Side-chain changes in a minibinder against a Minwuia protein

The target was a response regulatory domain-containing protein from Minwuia, or possibly one domain of it.

Target sequence: MSTRDIGGMEDGAATPSVVVIDDDRAGGEIIGRFIAGSGFTVRVESNVFAGLHAVRRAQPTVVLLDIQLPGIDGIEAAAMVHRYAPAAKVILMSGFPEQLSKASRDSLAAFAILEKPLPLPAIVDFVRRAVG

Starting binder sequence: MSKESKAEKKKRDARHKIFIKNFKKNFEEVLRRIEKQGILTPRMEKYIDRLNALFDRALVGGDLTFAAINKILDAYLNLVSDVDEAERKKRAAQ

Predicted structure:
């Protein structure tokens, strides 16, 4: 596939893209607006089906993923993100990151694990780091 | 351990019921898109048949394993990709 196909989309400037997957619709929209206001293209989805569809289609630079999604284990969801967008950097959000087992942390291959409640500027800092 | 607590099993079972409910909602929305646009293809039928079989198995018989979840999500995403493509082709032909 040519580089034109990758960069030829209507949104195809070098603007990094972020997908936020968080079942808390109000919280996810606030996070999404803050990230968008900081210069990123952002899509916010509230379930794993819509979230993974957005990830596969958009091939985002960063996926911000709530580990406590209803209906799926957050570890499983992160593995699916890596499968469908291998280049994406996954940032996990957890209310209790210390409760993740060592085996789970080792298998996650996450760029970062952030503790909720999340200071919005910190989220943007980590997104910028993940973009490089 | 194979001996998870009763609370952990109850939480897992509740999570699986929500997965199935969300799958059904999203799958039905995709089926409606196909019907409205008149874009059904044989390959979409194959994915739909696989999804119906996986859904029936999940409802009837057992625990929703990670492997089953992966199969459901794979087939769903492939179906949606085909539907997106067919919709794009239809718009371009108009």
């Amino acid at each position: 596939m040519s580089t034109r196909d990758i960069g030829g989309m209507e949104d195809g400037a070098a603007t990094p893209s972020v997908v936020v997957i968080d079942d808390d619709r109000a919280g996810g929209e606030i996070i999404g607006r803050f990230i968008a206001g900081s210069g990123f293209t952002v899509r916010v989805e509230s379930n794993v089906f819509a979230g993974l569809h957005a990830v596969r289609r958009a091939q985002p630079t960063v996926v911000l993923l709530d580990i406590q999604l209803p209906g799926i284990d957050g570890i499983e969801a992160a593995a699916m993100v890596h499968r469908y967008a291998p280049a994406a950097k996954v940032i996990l959000m957890s209310g209790f990151p210390e409760q993740l087992s060592k085996a789970s942390r080792d298998s996650l291959a996450a760029f970062a694990i952030l503790e909720k409640p999340l200071p919005l500027p910190a989220i943007v800092d980590f997104v910028r780091r993940a973009v490089g | 351990m194979s001996k998870e607590s009763k609370a952990e099993k109850k939480k897992r079972d509740a999570r699986h019921k929500i997965f199935i409910k969300n799958f059904k909602k999203n799958f039905e929305e995709v089926l409606r898109r196909i019907e409205k646009q008149g874009i059904l293809t044989p390959r979409m039928e194959k994915y739909i048949d696989r999804l119906n079989a996986l859904f029936d198995r999940a409802l009837v018989g057992g625990d929703l394993t990670f492997a089953a979840i992966n199969k459901i999500l794979d087939a769903y995403l492939n179906l949606v990709s085909d539907v997106d493509e067919a919709e794009r082709k239809k718009r371009a032909a108009q």

All structures and effects on binding described here were predicted by computation, and none was measured in an experiment.

The first mutant carried R15D, in helix 1 of the binder, where the arginine had rested against the target's loop residues G71 and I72. It scored above the starting design and became the running best. The aspartate touched target P70 instead, and the binder's own I72 gained a contact with target F49. These small rearrangements did not clearly explain the gain.

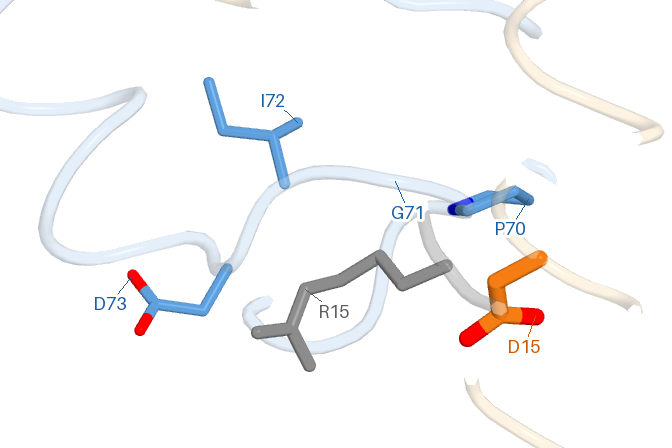
R15D beside target P70, G71, I72 and D73, with the old side chain in gray, the new one in orange and target residues in blue. Throughout, dashed lines are the polar contacts of just the one model drawn; the text counts only contacts that most of the models share.

Next came I72H in binder helix 3, replacing the isoleucine that had just met target F49. The change was predicted to be beneficial and was carried forward with R15D. The histidine made no lasting contact with the target, while binder S81 gained a hydrogen bond to target R56 and binder N22 lost touch with F49. The benefit may therefore have been indirect, arising from how the helix settled.

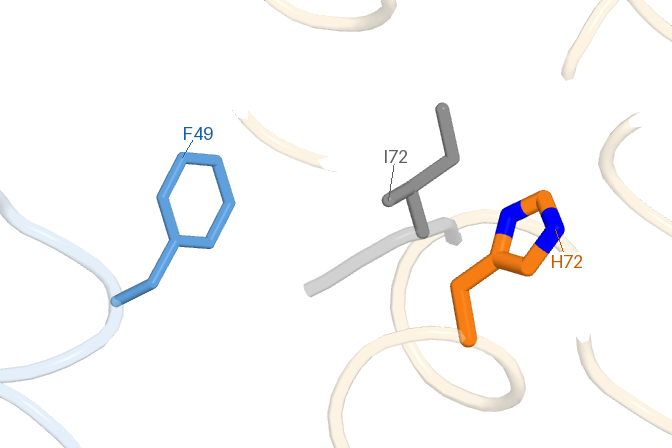
The binder's I72H change, shown with target F49.

L73Y altered a helix 3 leucine that lay against F49, L52 and M80, a hydrophobic patch on the target's helices. This mutant came out far behind the running best in the prediction and was dropped. The binder could no longer be placed on the target with confidence. A bulky ring ending in a hydroxyl probably did not fit the space that leucine filled.

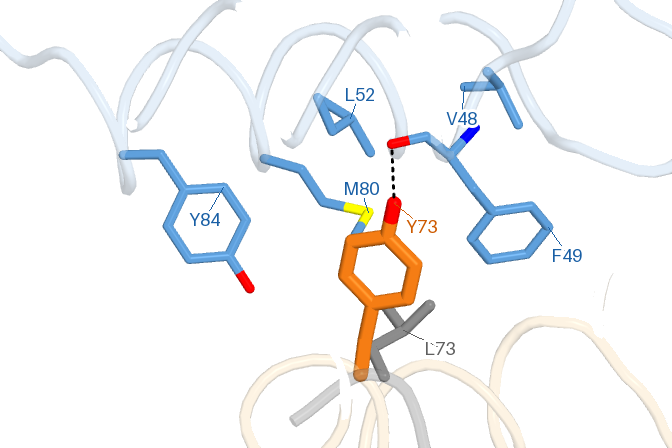
L73Y among target V48, F49, L52, M80 and Y84.

In helix 1, F23Y added a hydroxyl to a binder ring that leaned on target F49. It scored far below the running best. The tyrosine still reached F49, but the binder shifted: its D15 and I18 lost target G71, and its F19 lost target I72. Accommodating the hydroxyl may have drawn helix 1 away from the target loop.

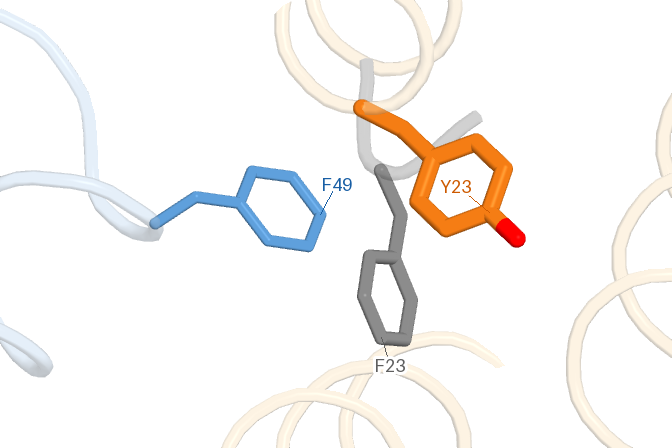
F23Y next to target F49.

Binder I18, also in helix 1, sat against P70 and G71 of the target loop. Changing it to leucine, I18L, was predicted to be neutral, and the running best kept isoleucine. Leucine touched the same residues, which suggested that this site was not particular about where an aliphatic side chain branched.

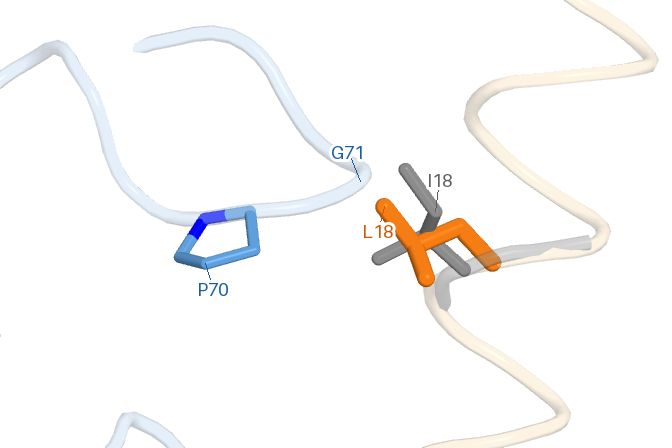
I18L with target P70 and G71, the old binder overlaid on the new pose.

L73V shortened the binder side chain that met target F49, L52 and M80. The change was predicted to be strongly deleterious. Valine kept M80 and touched target Y84, but lost F49 and L52. It probably lacked the reach to cover that side of the hydrophobic patch.

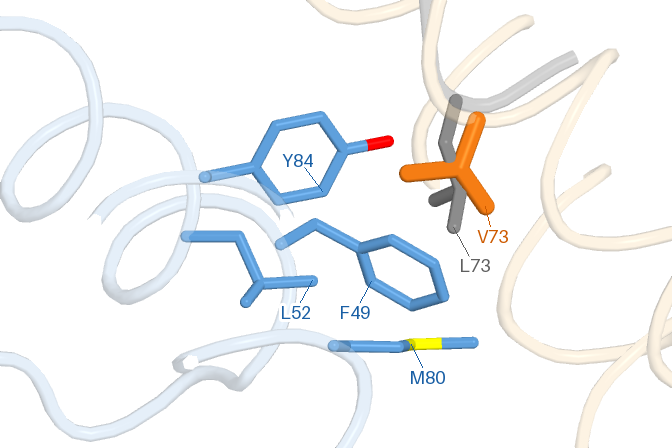
L73V with target F49, L52, M80 and Y84.

Another mutant, L73D, put an acid in place of the same leucine against target F49, L52 and M80. It came out far behind in the prediction. Aspartate held no stable contact and the binder moved, bringing its F66 onto target V48 and F49. Binder I18 left the target loop, and binder D15 traded G71 for P70. The likely cause was the cost of stripping water from a charge to bury it among nonpolar groups.

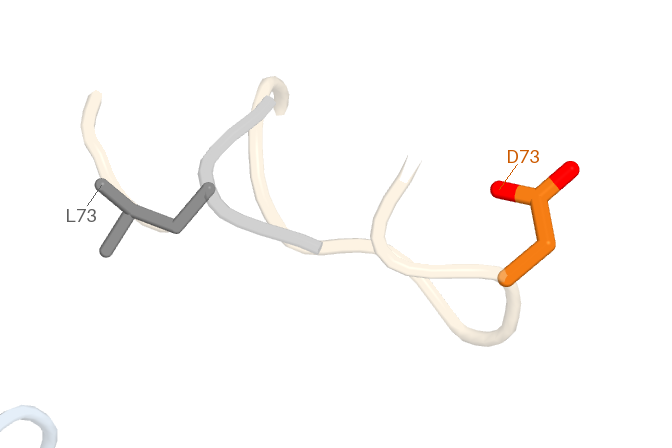
L73D with the old binder overlaid on the new pose and no target residue near enough to draw.

I69L changed a helix 3 residue of the binder that only grazed target M80. The mutant scored below the running best. Leucine had no persistent contact with the target, but so marginal a loss hardly explained the result. Isoleucine may have fitted better within the binder itself.

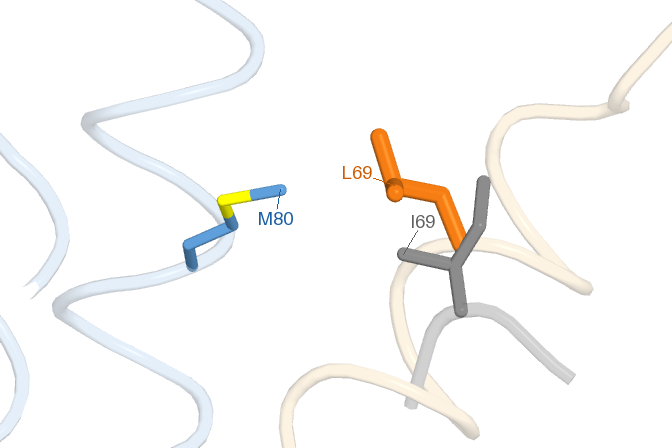
I69L near target M80.

F19P replaced a helix 1 phenylalanine that spanned target F49 and the target loop at G71 and I72. In the prediction it fell far behind, and no reliable arrangement of the complex emerged. Proline removed the aromatic ring and lacks the backbone NH that a helix uses for hydrogen bonding, so both the interface and the helix may have suffered.

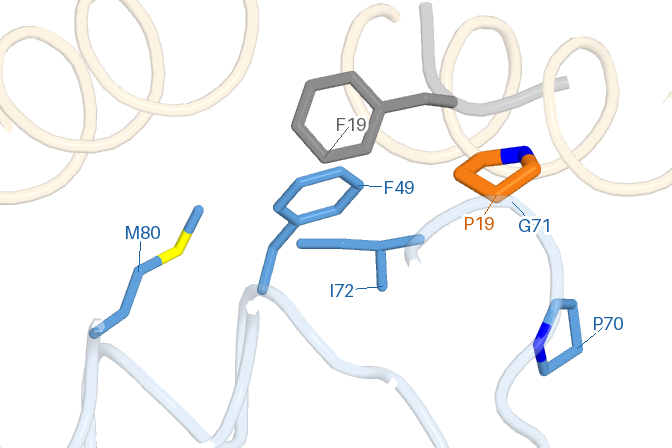
F19P with target F49, P70, G71, I72 and M80.

With I18N, a polar amide replaced the binder isoleucine lying against target P70 and G71. This scored far below the running best. Asparagine lost P70 and merely brushed G71, although binder N70 gained a backbone hydrogen bond to target R83. Set beside the tolerated leucine, the result suggested that this part of the loop favored a nonpolar partner.

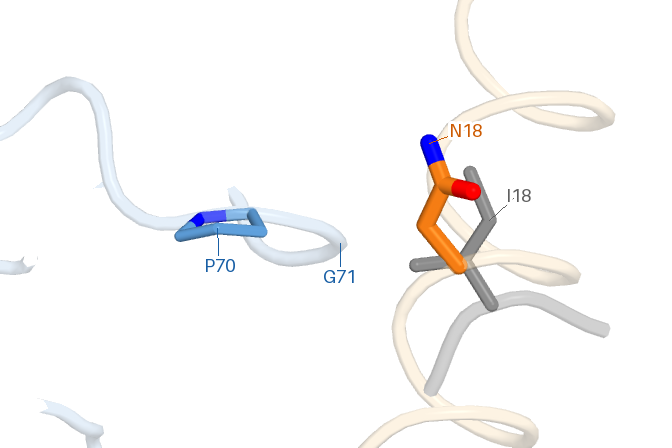
I18N beside target P70 and G71.

L73I exchanged the binder leucine touching target F49, L52 and M80 for its isomer. The change was predicted to be deleterious, though less so than the other replacements there. Like valine, isoleucine met target M80 and Y84 but missed F49 and L52. Both branch right next to the backbone, whereas leucine branches one carbon farther out, so shape appeared to matter as well as hydrophobicity.

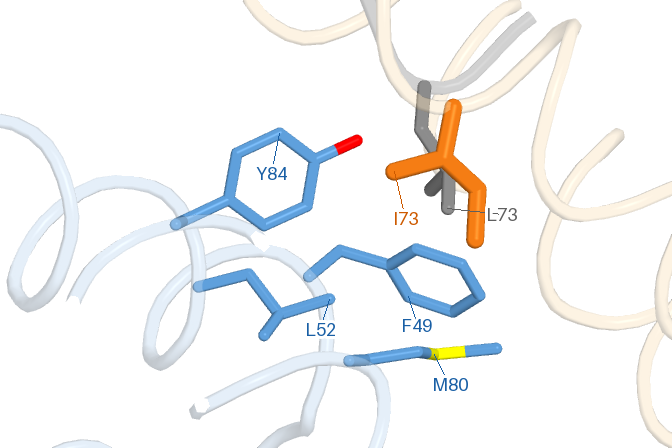
L73I among target F49, L52, M80 and Y84.

One turn along helix 3, binder L77 nestled among target L52, H53, R56 and Y84 and made a backbone hydrogen bond to R56. The L77Y mutant scored far below the running best. Its position on the target was too uncertain to assign contacts. Tyrosine was probably too large for a site so closely surrounded.

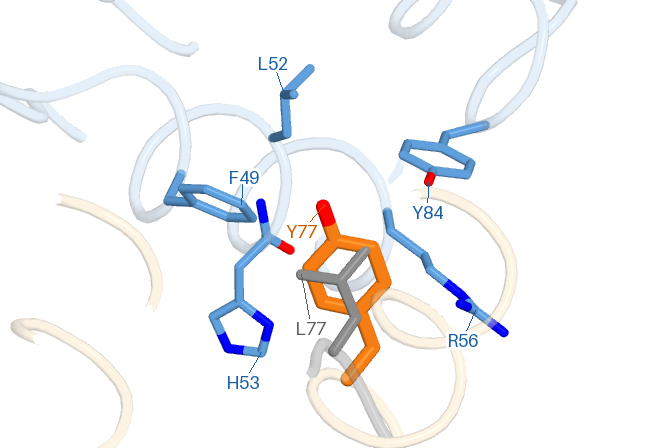
L77Y with target F49, L52, H53, R56 and Y84.

F19I put an aliphatic side chain in place of the binder ring that touched target F49, G71 and I72. It was predicted to be strongly deleterious. Isoleucine kept those partners and binder F66 gained target I72, but binder Y76 lost F49 and binder S81 lost its hydrogen bond to target R56. A broad, flat ring may have filled this site more fully, since touching the same residues need not mean fitting them equally well.

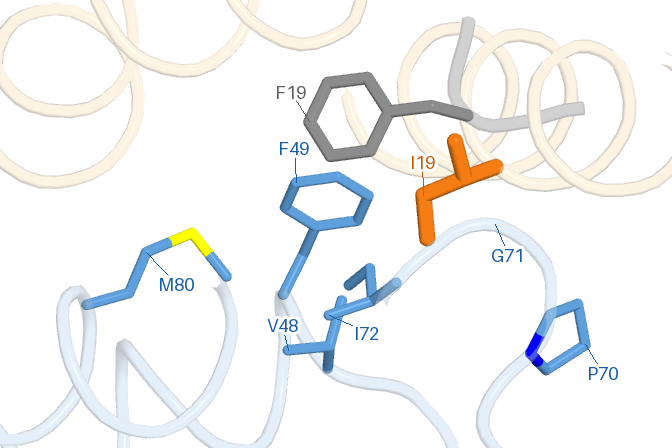
F19I with target V48, F49, P70, G71, I72 and M80.

D15R restored the binder's original arginine where aspartate by then lay against target G71. The mutant came out ahead in the prediction and became the running best, with I72H retained. Arginine now lay along target G71, I72 and D73 and formed salt bridges with D73 and E76. Binder H16 also met and hydrogen-bonded to E76, and binder F19 reached target M80, while binder Y76 lost F49.

Pairing with these acidic residues plausibly supplied the gain. In the starting design, where aspartate had scored above it, arginine had made no such bridges. The only sequence difference between the two settings was I72H, so the value of arginine seemed to depend on that background.

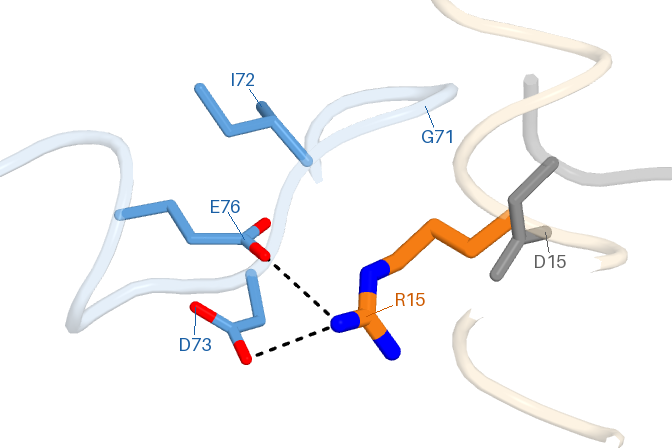
D15R beside target G71, I72, D73 and E76.

N78D placed a negative charge on a helix 3 residue of the binder that hydrogen-bonded to target R56. It scored about level with the new running best and was not kept. The hydrogen bond became a salt bridge, whose added attraction may have been offset by the cost of drawing the charges out of water.

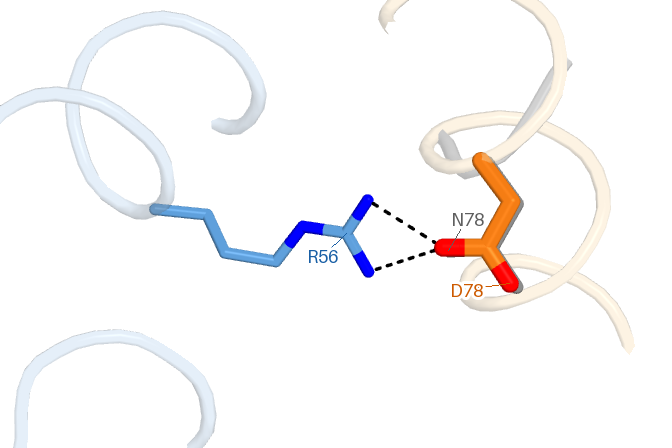
N78D next to target R56.

F23M swapped the binder ring resting on target F49 for a flexible nonpolar chain. The change was predicted to be neutral and was left behind. Methionine kept F49, and binder N22, F66 and N70 gained contacts with target F49, A79 and R83, respectively. Meanwhile binder R15 no longer lay against target I72 and D73, and N70 lost its backbone hydrogen bond to R83. The gains and losses may have cancelled.

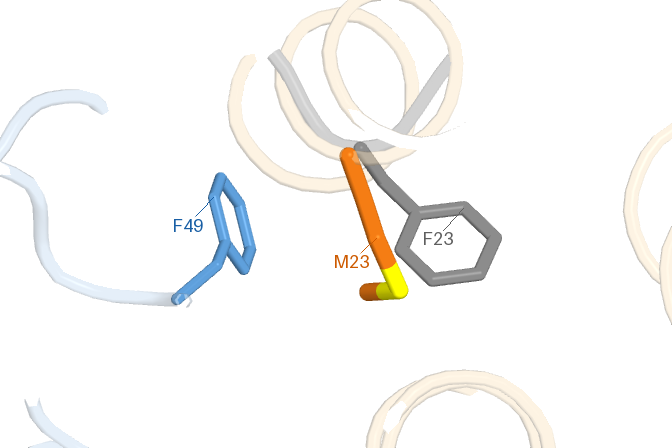
F23M shown with target F49.

F27Y added a hydroxyl to a helix 1 phenylalanine that had no regular contact with the target. The mutant came out roughly even in the prediction, and the running best stood. Tyrosine did not engage the target either, which probably explained why the exchange mattered so much less here than at binder position 23.

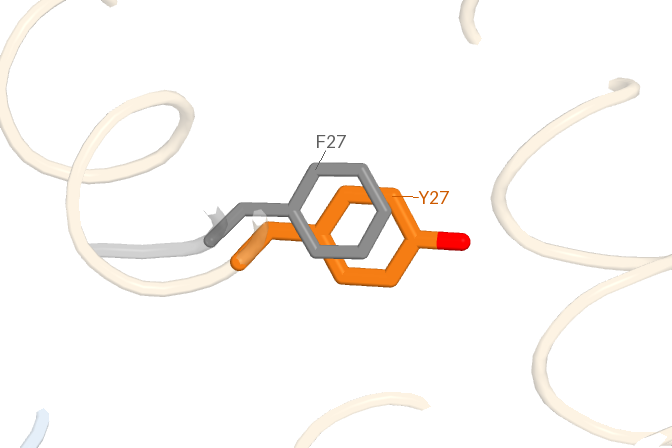
F27Y, with no target residue close enough to appear.

I18V trimmed the binder isoleucine that lay on target P70 and G71. It scored about the same as the running best and was not adopted. Valine preserved both contacts, although the hydrogen bond from binder S81 to target R56 and the salt bridge from binder D84 to target R57 were lost. A smaller aliphatic group apparently sufficed against the loop.

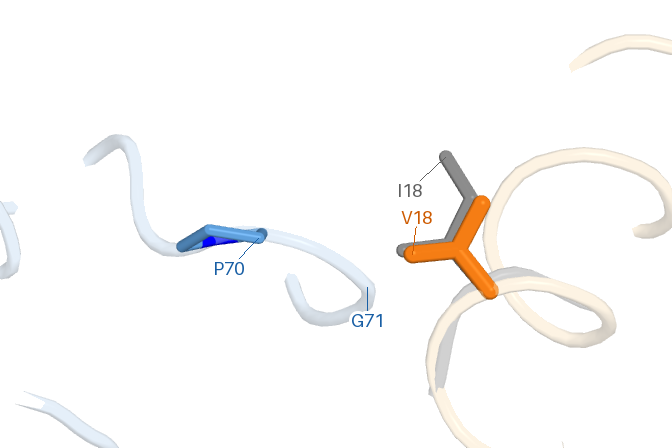
I18V beside target P70 and G71.

The best design overall was the one produced by D15R. Because position 15 had returned to arginine, it differed from the start only by I72H, yet it scored far above the starting design and its interface was predicted with confidence.

Final binder sequence: MSKESKAEKKKRDARHKIFIKNFKKNFEEVLRRIEKQGILTPRMEKYIDRLNALFDRALVGGDLTFAAINKHLDAYLNLVSDVDEAERKKRAAQ

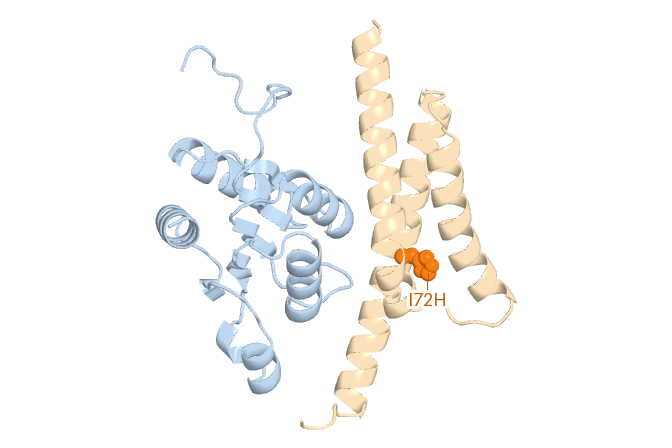
The final complex, with the target in pale blue, the binder in pale orange and the side chain changed from the start, I72H, as orange spheres.

Taken together, the predictions favored a closely fitted hydrophobic center. In binder helix 3, that meant leucine at 73 against target F49 and M80, and leucine at 77 among target L52, H53, R56 and Y84. In helix 1, it meant phenylalanine at 19, linking target F49 and M80 to the loop. Binder position 18 accepted isoleucine, leucine or valine, and position 23 accepted phenylalanine or methionine. At the margins of the binder's contact surface, histidine was preferred to isoleucine at 72 and isoleucine to leucine at 69, for reasons the contacts left unclear.

Around that center, the favored design matched the target's charges. With H72 present, binder R15 paired with target D73 and E76. Binder D74 and D84 paired with target R83 and R57, though neither was varied, and either asparagine or aspartate at binder position 78 suited target R56. The predictions argued against a binder with tyrosine at 23, 73 or 77, an acidic or beta-branched residue at 73, proline or isoleucine at 19, or a polar amide at 18.